This site on a Planococcaceae dUTPase asks a binder to cover greasy helical surface while accommodating the acidic and basic side chains around it. Burying hydrocarbon is generally favorable, but burying a charge without a partner is costly. All structures here are modeled, so every effect on binding is a prediction, not a measurement.

Target sequence: MNLDKLFEVQRGLDAEITKNHPVVFGENRLRKNILATLTEVAECANEFPEVFKFWSNKKNDKKKGLVELVDILHFLLSIGNEHEHGHGLIQVEELKKSSDIADCMIDMCFQISCIEFVKEAHTNSFIRFSELTHLLGFTWHEVEEAYLAKNKLNYQRQDTGY

Starting binder: MTKEELLEKYRDRFQPVVLKLFRKMAENGSSSKEDRDEFEEDFDELYDEAKEDFDEIEEEEEEEEQ

Modelled complex:
């Protein structure tokens, strides 16, 4: 998984966001983005009730799941641009697939929680994110294409308000 | 305490906080503002403890390298 292009694209969006919403003195935006990322992981989990709400008759919603995966990816890239761990080129090799979606999400959340103070945590978050996309039945290409399409829409909203 | 021991400690402590948010969202179909506020309070307290512990180890490593 080569993230170089995606970090570059995200830097453009982040710069536009900061221009329109400057950092307030005393604000810890990294911590806020970590909390937002964890909330998106929980929203992603909610779209897969066959794993997380097995007592219900609800079915997984892969279409909504992809939207939530893109939102997680957005925050992971933005965190990297804000925090030094993601400013360089990151070459992330695929890890051996886990057979358990729940354990993958739980460990991903732990890594995200540690990004500010554990050097490997941001890279490990991307490794778990890559594992999660495959466990949920997506290719990286599908996730990458969905990210690029949504980022183009978000950029237009920030620049023009539309 | 070693880096590995801190990781084990905080893996065990972060997990129930995150799982509570997952369960609330699954049970209700979405998270309420009250559930999110509770999660943020629990997370922030734990995050502050973790940051202090991990920052202490990082400072010791930087001093040894200088």
């Amino acid at each position: 998984m080569n993230l170089d292009k995606l970090f570059e694209v995200q830097r453009g969006l982040d710069a536009e966001i900061t221009k329109n919403h400057p950092v307030v003195f005393g604000e810890n935006r990294l911590r806020k983005n970590i909390l937002a990322t964890l909330t998106e992981v929980a929203e992603c989990a909610n779209e897969f009730p066959e794993v997380f709400k097995f007592w219900s008759n609800k079915k997984n919603d892969k279409k909504k799941g992809l939207v939530e995966l893109v939102d997680i990816l957005h925050f992971l890239l933005s965190i990297g641009n804000e925090h030094e761990h993601g400013h360089g080129l990151i070459q992330v090799e695929e890890l051996k697939k886990s057979s358990d979606i729940a354990d993958c999400m739980i460990d991903m959340c732990f890594q995200i929680s540690c990004i500010e103070f554990v050097k490997e945590a941001h890279t490990n978050s991307f490794i778990r994110f890559s594992e999660l996309t495959h466990l949920l039945g997506f290719t990286w290409h599908e996730v990458e294409e969905a990210y690029l399409a949504k980022n183009k829409l978000n950029y237009q909203r920030q620049d023009t308000g539309y | 305490m070693t880096k590995e021991e801190l990781l084990e400690k905080y893996r065990d402590r972060f997990q129930p906080v995150v799982l509570k948010l997952f369960r609330k969202m699954a049970e209700n179909g979405s998270s309420s503002k009250e559930d999110r506020d509770e999660f943020e309070e629990d997370f922030d307290e734990l995050y502050d403890e973790a940051k202090e512990d991990f920052d202490e180890i990082e400072e010791e490593e930087e001093e040894e390298e200088q």

The 66-residue minibinder presents two helices. The first crosses the target's Ala42, Cys109 and Phe110, and the second its Arg31, Leu35 and Phe117. All mutations are on the binder, and each mutant is compared with the parent sequence, the best design up to that point.

## Positions 26 and 43

With serine in place of Ala26 and arginine in place of Phe43, predicted affinity is greatly decreased relative to the parent sequence. No reliable binding arrangement emerges. Phe43 normally lies against the target's Ile34, Leu35 and Leu38, probably a hostile setting for a charge, though disturbing Ala26 beside the target's Lys53 may also contribute.

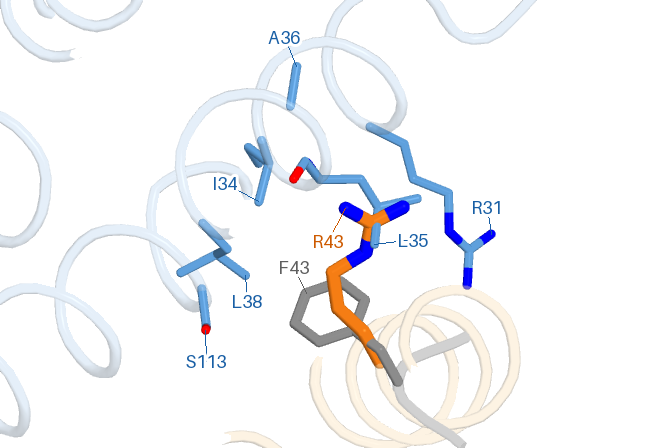
Arginine in place of Phe43, overlaid on the parent pose near target Ile34, Leu35 and Leu38, with the old side chain gray, the new orange and target residues blue. Only one of the repeated predictions is pictured each time, with dashes for its possible hydrogen bonds; the text counts only contacts that most of the models share.

## Positions 27 and 39

Computationally, the binder carrying threonine in place of Glu27 and glutamine in place of Phe39 binds less favorably than the parent. Glu27 only grazes the target, whereas Phe39 covers the target's Leu35 and Leu38. Neither replacement holds a contact, so the lost hydrophobic cover is the likelier cause.

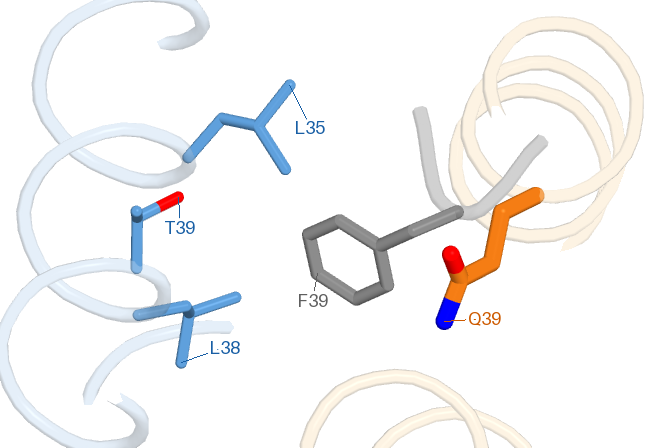
Glutamine in place of Phe39, with target Leu35 and Leu38.

## Positions 22 and 51

With arginine in place of Phe22 and aspartate in place of Lys51, predicted affinity drops sharply. The complex cannot be modeled with confidence, and either mutation could explain that. Arginine brings charge to a hydrophobic patch around the target's Val41, Ala45 and Phe52, while aspartate replaces a salt bridge to the target's Glu116 with potential repulsion.

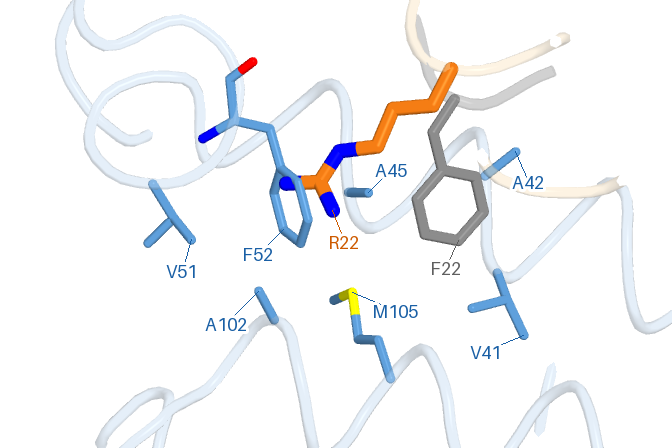
Arginine in place of Phe22, overlaid on the parent pose near target Val41, Ala45 and Phe52.

## Positions 40 and 54

The bottom line on leucine in place of both Glu40 and Phe54 is much poorer predicted binding. Leu40 keeps the contact with target Leu35. Leu54 still meets target Phe117 but loses Val118, suggesting that the ring's reach matters. The salt bridge from binder Lys3 to target Glu120 also disappears.

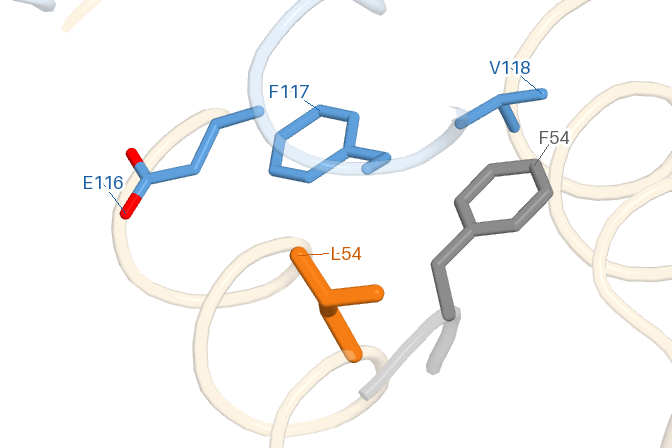
Leucine in place of binder Phe54, with target Phe117 and Val118.

## Positions 22 and 36

With leucine in place of Phe22 and lysine in place of Arg36, modeled affinity falls below the parent's. Leu22 retains the target's Val41, Ala42 and Phe52 but loses Ala45, Met105 and Cys109. Position 36 only brushes the target either way, so an underfilled hydrophobic patch is the more plausible explanation.

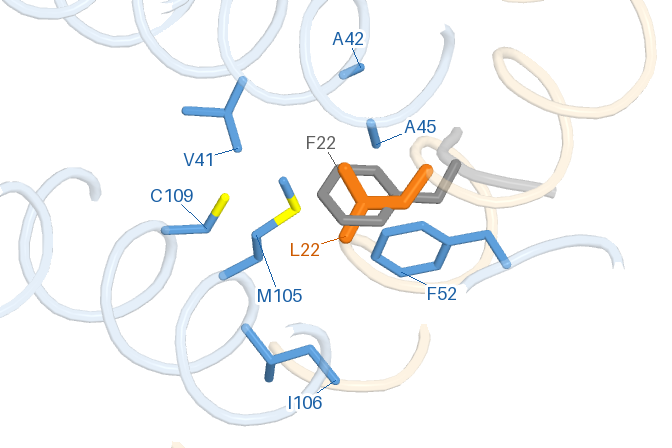
Leucine in place of Phe22, with target Val41, Ala45, Phe52, Met105 and Cys109.

## Positions 11 and 51

In the model, the binder carrying methionine in place of Arg11 and arginine in place of Lys51 binds far less favorably. Met11 still rests on target Phe110 but cannot pair with Asp107. Arg51 preserves the salt bridge to target Glu116. The unpartnered Asp107 is a suspect, although binder Lys3 and Leu7 also lose contacts.

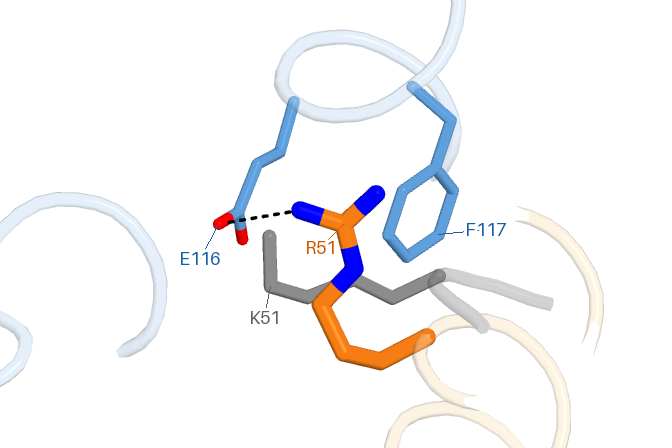
Arginine in place of Lys51, with target Glu116 and Phe117.

## Positions 3, 25 and 57

With tyrosine in place of Lys3 and leucine in place of both Met25 and Ile57, predicted affinity holds. Tyr3 trades the salt bridge to target Glu120 for packing against Val118. Leu25 covers the target's Ala42, Glu43 and Asn46 as methionine does, and position 57 stays off the interface. The parent sequence is retained.

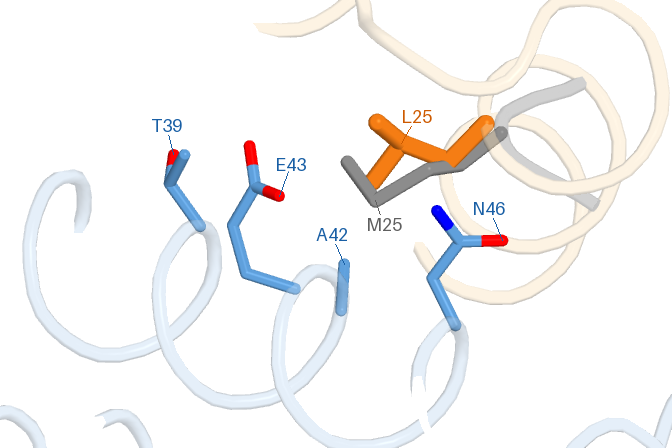
Leucine in place of Met25, with target Ala42, Glu43 and Asn46.

## Positions 21 and 44

For glutamine in place of Leu21 and lysine in place of Asp44, predicted binding is essentially unaffected. Gln21 loosens its contact with target Ala42, and Lys44 sets a positive charge beside target Arg31, where aspartate forms a salt bridge. The contacts do not explain this tolerance. The parent stays.

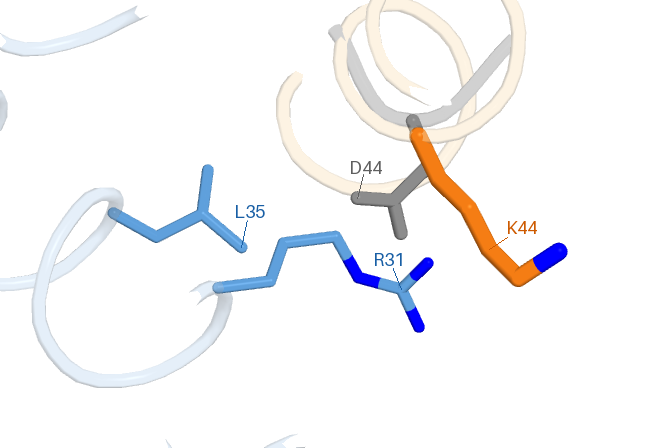
Lysine in place of Asp44, with target Arg31 and Leu35.

## Positions 11 and 26

The mutant with methionine in place of Arg11 and proline in place of Ala26 has decreased predicted affinity. The salt bridge to target Asp107 is again missing. Proline, which tends to distort helices, also gives up alanine's backbone hydrogen bond to target Lys53. New backbone bonds from neighboring binder residues apparently fail to compensate.

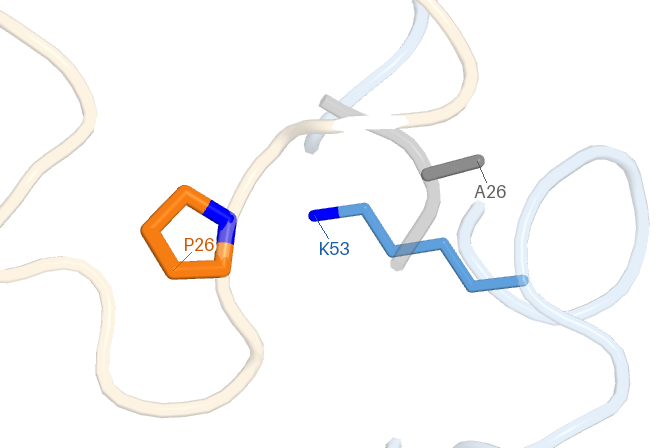
Proline in place of Ala26 near target Lys53, with the parent overlaid on the new pose.

## Positions 47 and 50

Computationally, the binder carrying alanine in place of Tyr47 and glycine in place of Ala50 binds more favorably, and it becomes the parent sequence. Tyr47 spans the target's Arg31, Ile34, Glu116 and Phe117, hydrogen bonding to Glu116. Alanine touches only Arg31, and Gly50 scarcely meets Phe117.

Meanwhile, binder Phe14 gains target Phe117 and binder Phe43 gains target Arg31. Removing bulk may let these rings settle against the surface, though neither mutation can be credited alone.

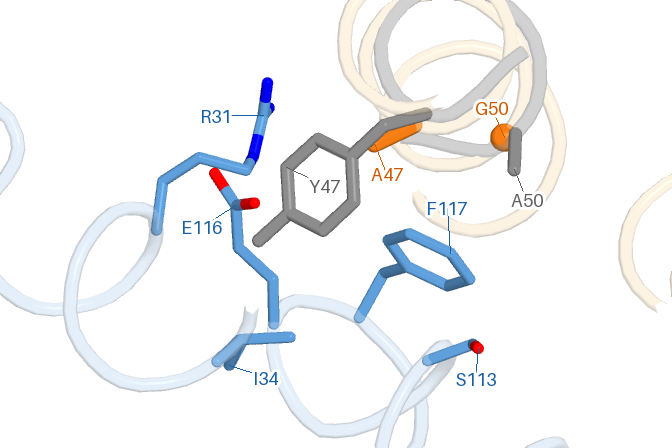
Alanine in place of Tyr47 and glycine in place of Ala50, with target Arg31, Glu116 and Phe117.

## Positions 11, 18 and 36

With tyrosine in place of each of Arg11, Val18 and Arg36, expected affinity holds, leaving the parent unchanged. Hydrogen bonds from Tyr11 and Tyr36 replace salt bridges to target Asp107 and Glu43, respectively. Tyr18 extends beyond valine's contact with target Cys109 to Leu38, Phe110 and Ser113. Its gains may offset the lost charge pairs.

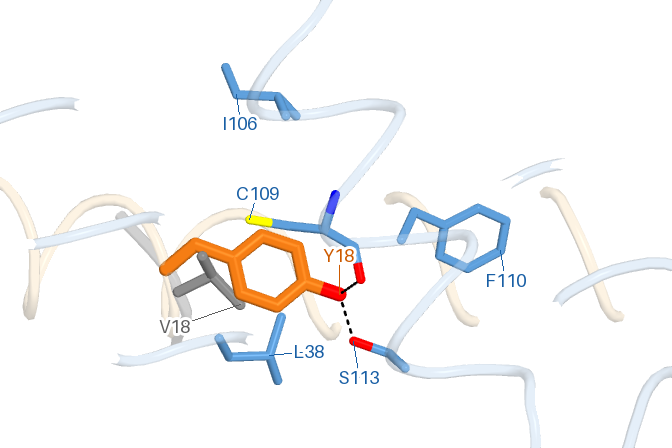
Tyrosine in place of Val18, with target Leu38, Cys109, Phe110 and Ser113.

## Positions 15 and 47

The bottom line on leucine in place of both Gln15 and Ala47 is far poorer modeled binding. Leu15 has less contact with target Ile106 than glutamine does. Leu47 reaches the target's Ser113 and Phe117, but binder Phe14 and Phe43 lose their recently gained contacts, which suggests crowding.

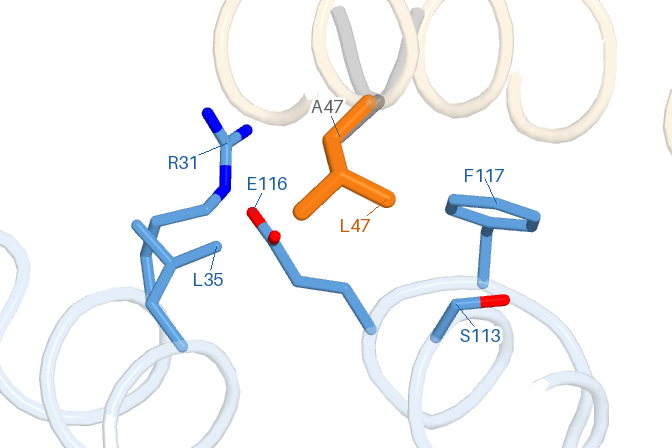
Leucine in place of Ala47, with target Arg31, Ser113 and Phe117.

## Positions 7, 23 and 36

With valine in place of Leu7, proline in place of Arg23 and lysine in place of Arg36, predicted affinity is greatly decreased. No trustworthy complex is obtained. In the parent, Leu7 covers target Phe110 and Val118, Arg23 leans on target Phe54, and Arg36 pairs with target Glu43. Proline may disrupt the first helix, but the shorter side chains could also be responsible.

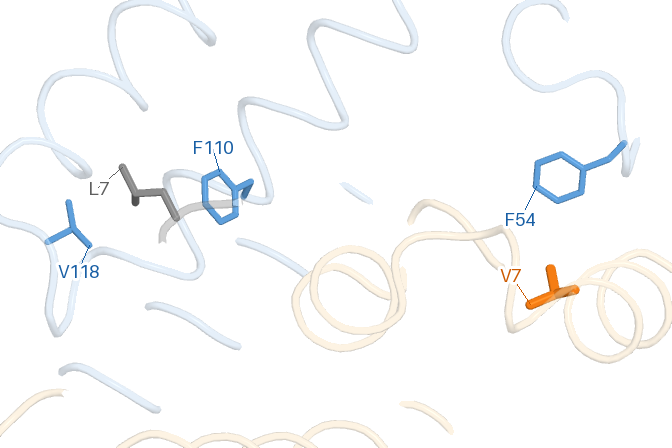
Valine in place of Leu7, overlaid on the parent pose near target Phe110 and Val118.

## Positions 3, 26 and 31

In the model, the binder carrying arginine in place of Lys3, phenylalanine in place of Ala26 and proline in place of Ser31 binds more favorably. All three mutations are carried forward. Ala26 only skims target Asn46 in the parent, whereas Phe26 packs against the target's Ala45, Asn46, Phe52 and Lys53, with a backbone hydrogen bond to Lys53.

Arg3 maintains the salt bridge to target Glu120, and Pro31 sits in the binder's loop, clear of the target. The surface newly covered by Phe26 is the likeliest source of the gain, though that mutation is not tested alone.

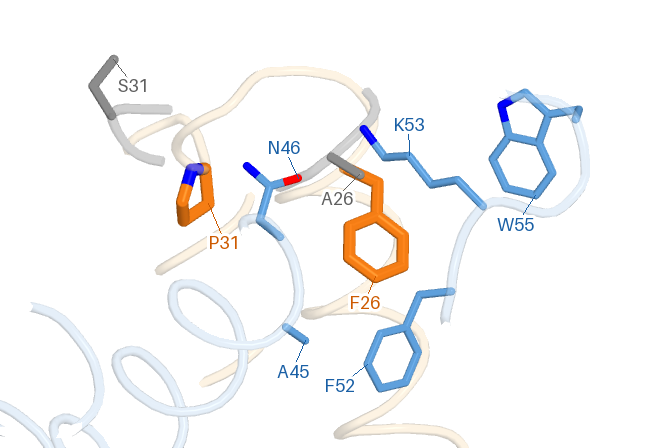
Phenylalanine in place of Ala26 and proline in place of Ser31, with target Ala45, Asn46, Phe52 and Lys53.

## Positions 11, 22 and 47

With histidine in place of Arg11 and tyrosine in place of both Phe22 and Ala47, predicted affinity falls steeply. The binder shifts on the target. His11 makes no link to target Asp107, and Tyr22 loses the target's Val41, Ala45 and Cys109, perhaps because its hydroxyl fits poorly there. Tyr47 restores its original contacts, and the causes cannot be separated.

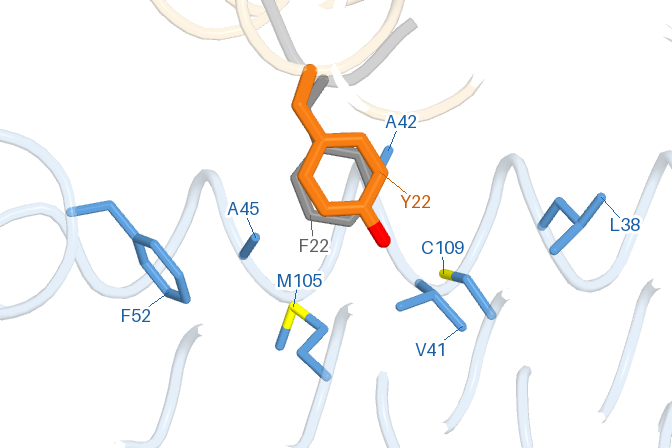
Tyrosine in place of Phe22, with target Val41, Ala42, Ala45, Met105 and Cys109.

## Positions 15 and 47 revisited

For threonine in place of Gln15 and tyrosine in place of Ala47, predicted binding is much poorer. Thr15 makes firmer contact with target Ile106, and Tyr47 regains its hydrogen bond to target Glu116. Yet binder Phe14 loses target Cys114 and Phe117, and binder Phe43 loses target Arg31, again consistent with crowding.

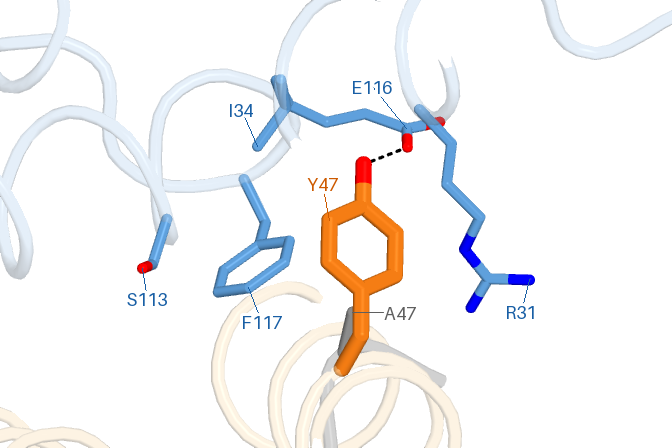
Tyrosine in place of Ala47, with target Arg31, Ile34, Glu116 and Phe117.

## Positions 15, 21 and 47

The mutant with asparagine in place of Gln15, isoleucine in place of Leu21 and lysine in place of Ala47 has greatly decreased predicted affinity. Its placement is too uncertain to assign contacts. Lysine would add bulk and like charge beside target Arg31. Asparagine near target Ile106 and isoleucine near target Ala42 also suit a helix less well than the residues they replace.

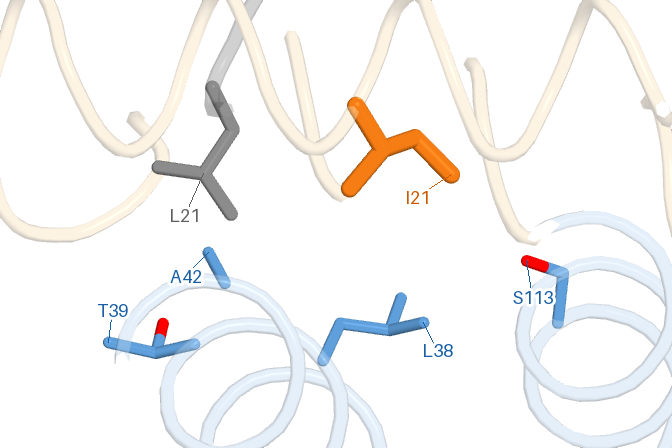
Isoleucine in place of Leu21, overlaid on the parent pose near target Leu38 and Ala42.

## What the target asks of a binder

The best design carries Arg3, Phe26, Pro31, Ala47 and Gly50. Its interface is confidently modeled, and it is predicted to bind far better than the starting binder.

Final sequence: MTREELLEKYRDRFQPVVLKLFRKMFENGSPSKEDRDEFEEDFDELADEGKEDFDEIEEEEEEEEQ

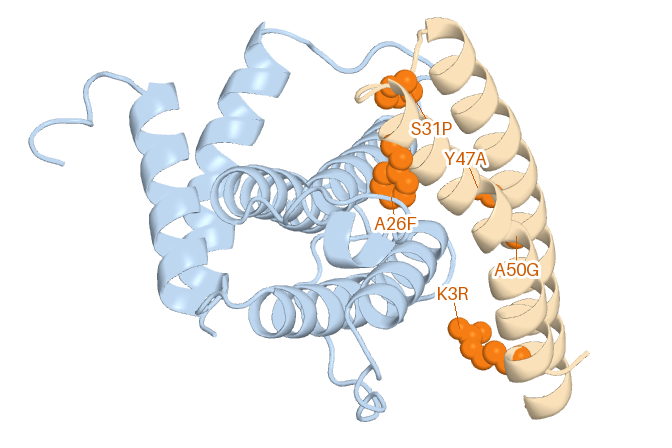
The final complex, with the target pale blue, the binder pale orange and side chains that differ from the start as orange spheres.

The predictions favor an interface carried by phenylalanines. Binder positions 22 and 26 cover the target surface from Val41 to Lys53, positions 39 and 43 cover Leu35 and Leu38, and positions 14 and 54 meet Phe117. Leucine at 7 and methionine or leucine at 25 extend this packing.

Binder position 11 appears to need a polar link to target Asp107, through arginine or possibly tyrosine. The salt bridges from binder positions 3 and 44 look more negotiable. Small residues are favored at 47 and 50, although every enlargement at 47 comes with other mutations, usually at Gln15.

With the same caution about combined mutations, the models argue against charge at 22 or 43, leucine at 22 or 54, a polar residue at 39, and proline in the first helix. Added contacts seem to help most where they cover open surface without displacing a neighboring ring.